# Designing a minibinder against a Micromonosporaceae membrane protein

A proline marks this site, presenting its nonpolar ring from a loop beside a strand whose backbone is open to pairing. The target is a membrane protein from Micromonosporaceae, possibly just one domain of it, and the binder is a 91-residue miniprotein.

Target sequence: MKRSLASIALMGATVMLMSACQKTATGPLETRYELTGDAQATVTPSITSVDDSGEPRTVTEEKANVPWSQLLVINQGETVLEATPSKGALACRIVVEKKEVAKVTGASGQKVTCKAGVGE

Starting binder: NIELKRKKRILKNLKKLIKILKKFGKEKVKTKKQKKAFNKVIKILKELIKAGEKDPLGITKSGLKRLKKAIKELEDEMAGQLQVAPNFLNQ

All structures here are computed, and each change in binding is a model's prediction for that variant, not a measurement.

At the start, the binder's first helix lies across that proline, the target's P28, and forms salt bridges to target E30 and R32. A short binder strand pairs with target L71 and V73, and the tail folds onto P28. Every round makes swaps in the binder's best design so far, the parent sequence.

## The pairing strand and its approach

Round 1 makes L57K and Q81A, both in loops. L57 has no lasting contact with the target, and Q81 only grazes target Q70 and L71. The pair is predicted to be tolerated, with essentially no change, and the parent sequence stays. K57 makes no steady contact either, and A81 remains marginal, suggesting that neither original side chain contributes much.

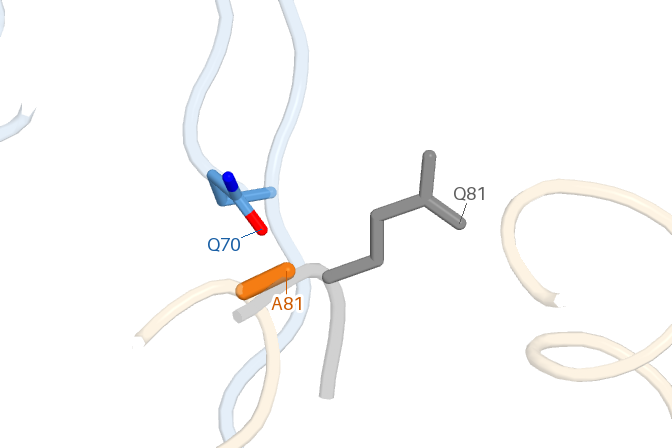
Q81A is shown near target Q70, with the old side chain gray, the new one orange and the target blue. In every panel, a dashed line is a polar contact in that particular model; some don't hold up in repeat predictions, and the text doesn't count them.

Round 2 combines I71L in helix 3 with V84I and A85Y in the strand. I71 is out of contact, V84 rests on target V73, and A85 bonds to V73 through its backbone while touching target I74. Predicted affinity rises, and all three swaps enter the parent sequence. Y85 keeps the pairing, hydrogen-bonds to target S49 and lies against V50, D51 and I74. I84 still meets V73, and binder N87 replaces P86 in contacting target D52. Tyrosine's broad ring and polar tip plausibly suit this mixed surface, though no swap is isolated.

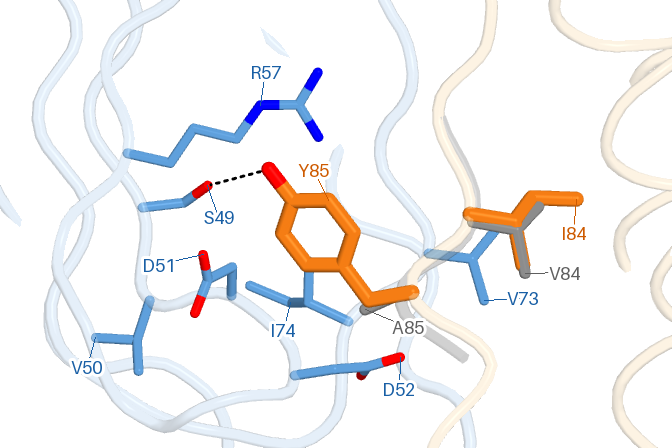
A85Y and V84I are shown with target S49, V50, D51, D52, R57, V73 and I74.

## The first helix alongside the strand

Round 3 brings I20A, E27G and Q83K. In the helix, I20 covers target P28, E30 and V73, and E27 bridges to target R32. In the strand, Q83 pairs with target L71 and V73 and touches L72. The modelled interface deteriorates sharply, and the swaps are dropped. No reliable binding arrangement emerges. Lost nonpolar bulk, a missing charge and a helix loosened by glycine could all contribute.

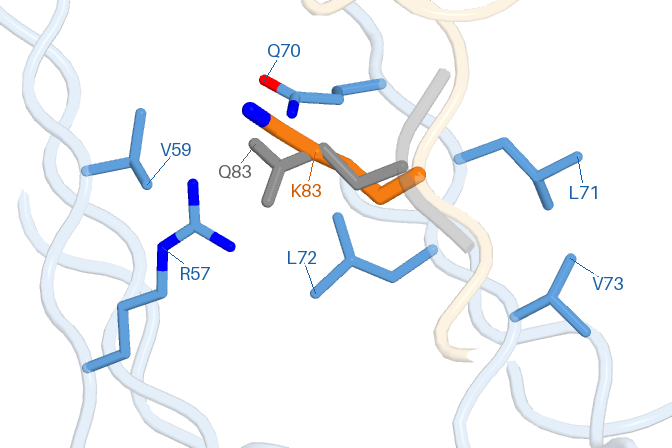
Q83K, laid onto the earlier design's pose, is shown with target R57, V59, Q70, L71, L72 and V73.

Round 4 pairs I20A with Y85H, changing the helix residue over target P28 and the tyrosine spanning target S49 to I74. This is predicted to diminish binding greatly and is not kept. The model cannot place the binder confidently. Both side chains shrink, so thinner packing is a plausible cause.

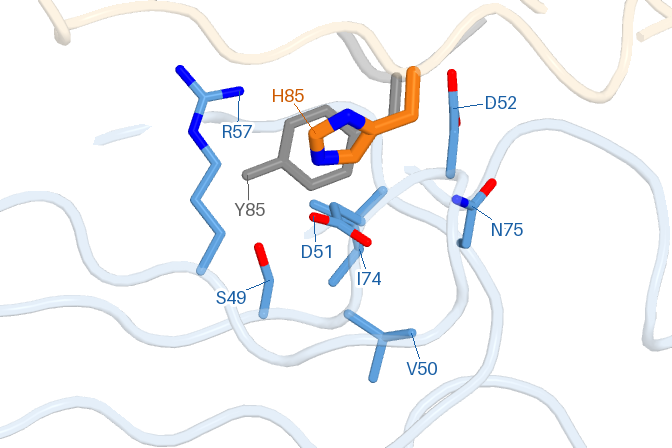
Y85H is shown with target S49, V50, D51, D52, R57, I74 and N75.

Round 5 tries F24L, G80R and Y85Q. Helix residue F24 leans on target L71, the backbone of loop residue G80 bonds to target Q70, and Y85 covers the patch around target I74. Predicted affinity falls, leaving the parent sequence unchanged. The binder docks differently: L24 touches target A9 and L71, while R80 and Q85 hold no steady contacts. Losing aromatic surface or glycine's backbone freedom may disfavor the earlier arrangement.

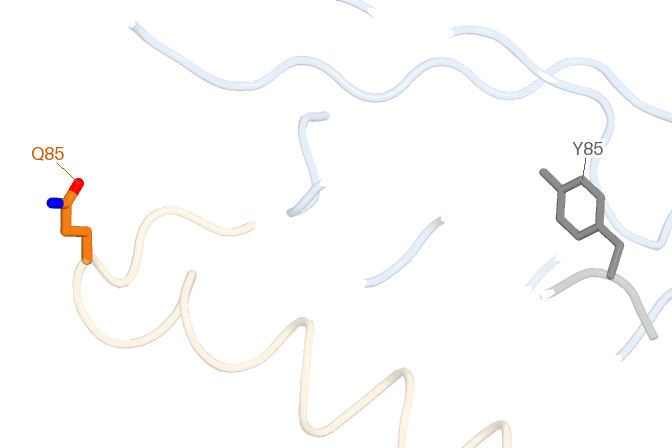
Y85Q is shown with the old binder laid onto the new pose, and no target residue is near enough to draw.

## The strand and the tail

Round 6 makes Y85E and F88L. Y85 lies against target D51 and I74, and tail residue F88 sits among target G27, P28, V73 and N75. The combination is predicted to be severely damaging and is discarded. No trustworthy pose remains. Both aromatic rings are gone, and glutamate might also be repelled by D51.

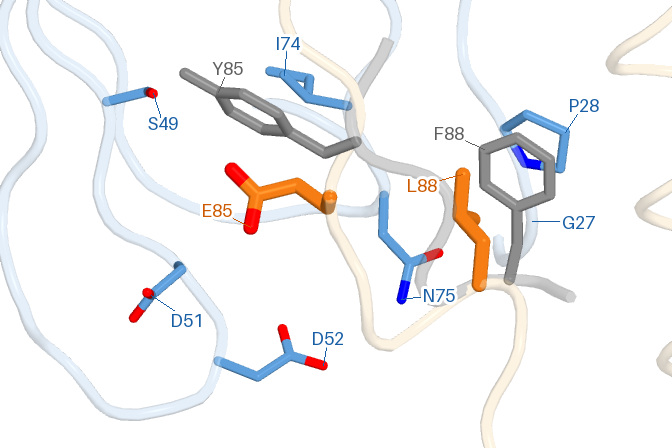
Y85E and F88L are shown with target G27, P28, S49, D51, D52, I74 and N75.

Round 7 combines I84L with F88L, altering two residues that both touch target V73. Predicted affinity falls steeply, so neither is retained. The binder's placement is again uncertain, although both swaps preserve nonpolar character. Shape may matter: isoleucine favors strands more than leucine does, and leucine lacks a flat face to lay against proline.

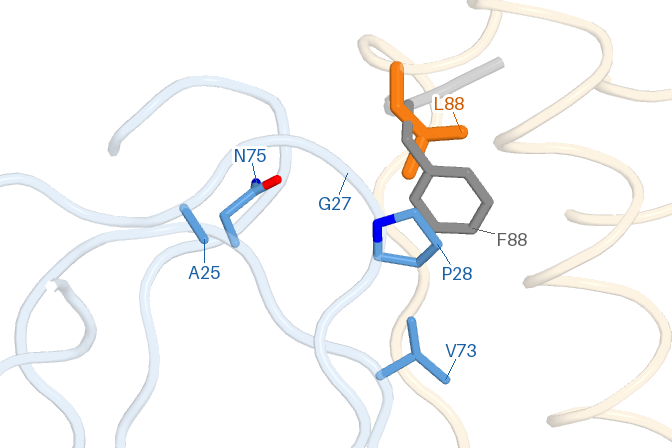
F88L is shown with target A25, G27, P28, V73 and N75.

Round 8 introduces I20L, L82I and Q83E. I20 covers target P28, E30 and V73, strand residue L82 presses on target L71, and Q83 pairs with L71 and V73. The modelled interface deteriorates markedly, and the parent sequence stands. L20 keeps the same partners, and E83 and Y85 gain bonds to target R57. However, I82 hardly reaches L71, E83 loses its backbone bond there, and binder F88 leaves V73. The new salt bridge apparently cannot offset a looser strand.

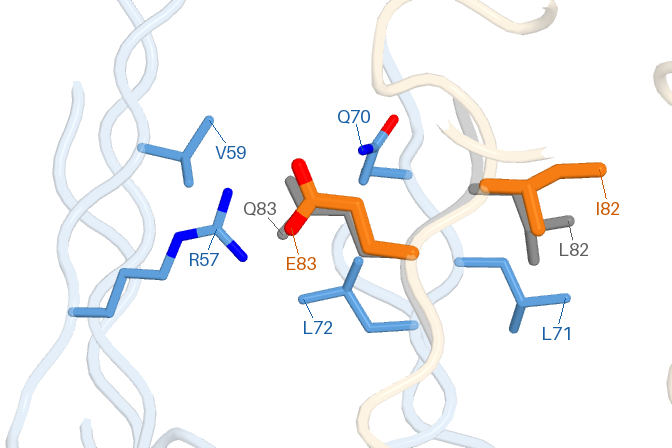
Q83E and L82I are shown with target R57, V59, Q70, L71 and L72.

## The binder's body and loops

Round 9 makes L4I in the first helix and L57G in a loop, where neither leucine has steady contact with the target. The pair is predicted to boost binding greatly, and both swaps join the parent sequence. The new residues also stay out of contact, but the interface shifts. Binder K28 bonds to the backbone of target S69, binder E75 bridges to target R57, and binder Q83 moves from target L72 to V59. Contacts with target V50 and D52 lapse. An indirect effect on the binder's fold is possible, but contacts at the swapped positions do not explain the gain.

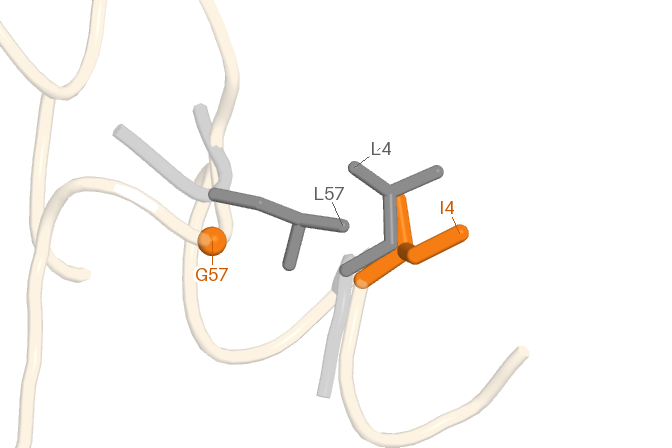
L4I and L57G are shown, with no target residue near enough to draw.

Round 10 tries Q81R and F88T, on either side of the strand. Q81 now pairs with the backbone of target L71, and F88 covers target G27, P28, V73 and N75. Predicted affinity falls substantially, and the swaps are set aside. R81 keeps the pairing and adds bonds to target E61 and S69. T88 touches P28, I74 and N75 but misses G27 and V73. Binder I20 leaves P28, and the K28 and E75 bonds gained in round 9 disappear. Threonine may be too small here, or arginine may displace neighboring contacts.

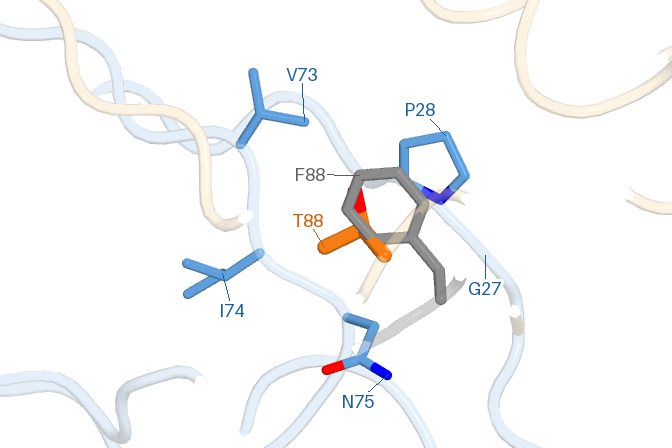
F88T is shown with target G27, P28, V73, I74 and N75.

## The face over target P28, E30 and L71

Round 11 combines F24I, L82N and Y85L. F24 and L82 both rest on target L71, while Y85 now touches target S49, D51, R57, L72 and I74. The set is predicted to be highly damaging and goes no further. In a different pose, I24 still meets L71, but N82 and L85 have no lasting partners. Asparagine is a poor match for a leucine surface, and leucine at 85 lacks tyrosine's reach, so either could unseat the strand.

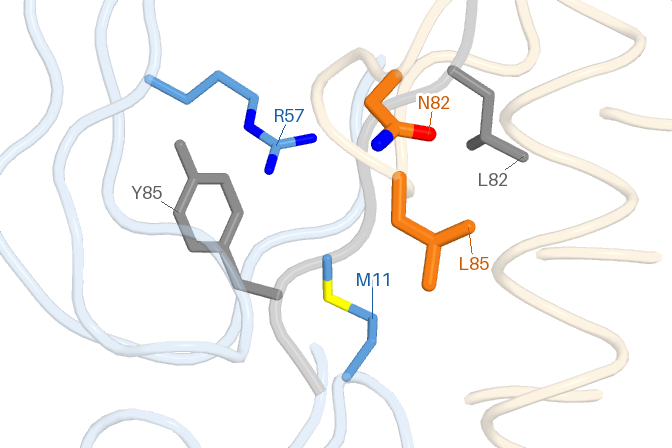
Y85L and L82N are shown with target M11 and R57, with the old binder laid onto the new pose.

Round 12 makes N13L, K16Y and E27Y along the first helix. N13 and K16 touch target P28, K16 also bonds to its backbone and to target E97, and E27 bridges to target R32. The modelled interface deteriorates badly, and the parent sequence is retained. No dependable pose is found. Tyrosine cannot replace either salt bridge, and the added bulk may crowd the helix.

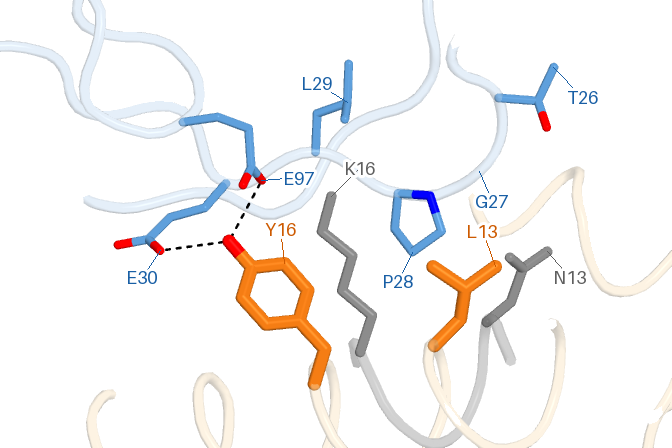
K16Y and N13L are shown with target T26, G27, P28, L29, E30 and E97.

Round 13 brings F24A, Q83N and Q91R. F24 leans on target L71, Q83 touches target V59 while pairing with L71 and V73, and terminal Q91 skims target T26 and N75. These are predicted to diminish binding considerably and are not adopted. A24 scarcely reaches L71, and R91 stays peripheral. Binder Q81 and N83 both lose their pairing with L71, and binder K28 releases target S69. Despite new tail contacts at target D51 and D52, the shorter side chains seem to leave that end of the strand unsupported.

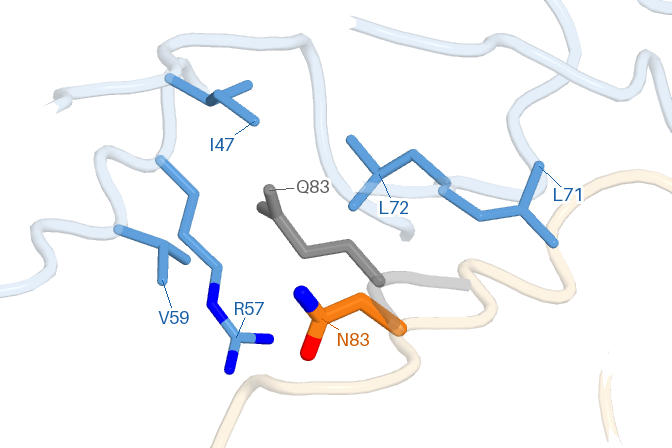
Q83N is shown with target I47, R57, V59, L71 and L72.

Round 14 tests K23Y, Q83E and I84Q. Helix residue K23 bridges to target E30, Q83 pairs along the target strand, and I84 rests on target V73. Predicted affinity falls a long way, and the variant is abandoned. Its docking cannot be resolved with confidence. Removing a complementary charge while making the V73 contact polar could weaken helix and strand together.

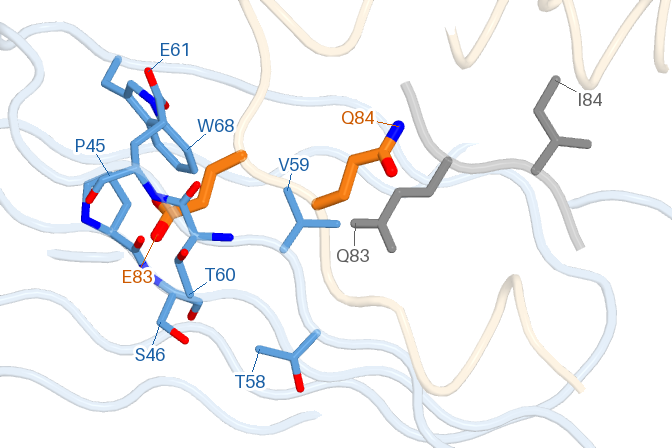
Q83E and I84Q, laid onto the earlier design's pose, are shown with target P45, S46, T58, V59, T60, E61 and W68.

Round 15 makes G80R, Q83T and F88S. G80 brushes target V59 and Q70, Q83 pairs with target L71 and V73, and F88 covers target P28 and its neighbors. The modelled interface deteriorates heavily, so the parent sequence stays. The binder settles in another pose, with R80 and S88 out of steady contact and T83 just grazing target E62. Serine offers little nonpolar surface, and G80R also accompanied a changed pose in round 5, so the cause remains open.

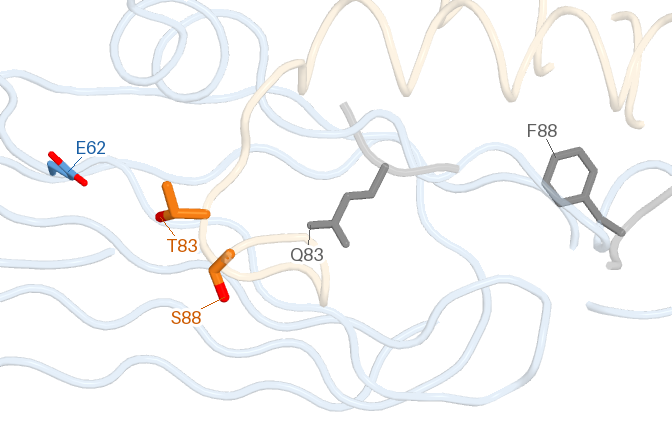
Q83T and F88S are shown with target E62, with the old binder laid onto the new pose.

Round 16 combines L17V, F24Y and N87S. Helix residue L17 lightly touches target P28 and V73, F24 rests on target L71, and tail residue N87 bonds to target D51. The trio is predicted to be strongly damaging and is left behind. V17 meets P28, Y24 adds a hydrogen bond to target E30, and S87 bonds to target D52. Meanwhile binder I20 leaves P28, K28 loses a bond to target S69, and Q81 unpairs from L71. The new bonds may come at the cost of a well-seated helix and strand.

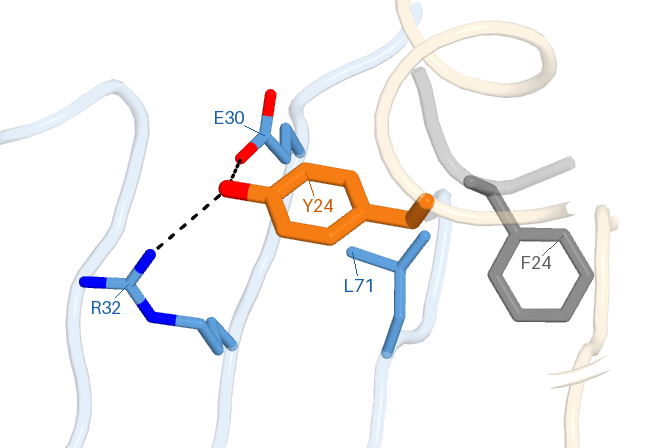
F24Y is shown with target E30, R32 and L71.

## What the target asks of a binder

The best design is the round 9 sequence, carrying L4I, L57G, I71L, V84I and A85Y. It has a confidently modelled interface and is predicted to bind far better than the start.

Final binder: NIEIKRKKRILKNLKKLIKILKKFGKEKVKTKKQKKAFNKVIKILKELIKAGEKDPGGITKSGLKRLKKALKELEDEMAGQLQIYPNFLNQ

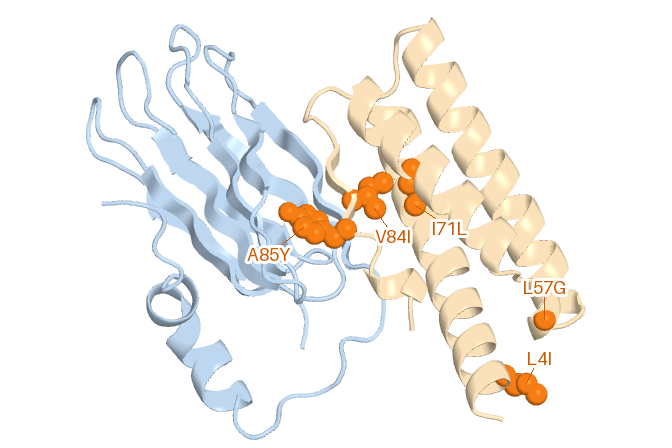
The final complex shows the target in pale blue, the binder in pale orange and the side chains that differ from the start as orange spheres.

The predictions favor a binder whose residues 81 to 85 pair with the backbone of target L71 and V73, with glutamine kept at 83. They favor close nonpolar packing around that strand: binder F24 and L82 on target L71, binder I84 on target V73, and binder I20 and F88 on target P28. Position 85 appears best served by tyrosine, reaching from target I74 to S49. Around the rim, binder K16, K23, E27 and E75 complement target E97, E30, R32 and R57 respectively, and binder K28 bonds to target S69.

The predictions argue against replacing the aromatics at 24, 85 and 88, making 82 or 84 polar, removing the rim's charges, or trading backbone pairing for new side-chain bonds. Residues outside the interface also deserve attention, since the largest predicted gain comes from two of them. Because every round changes several residues, each single-position preference remains an inference.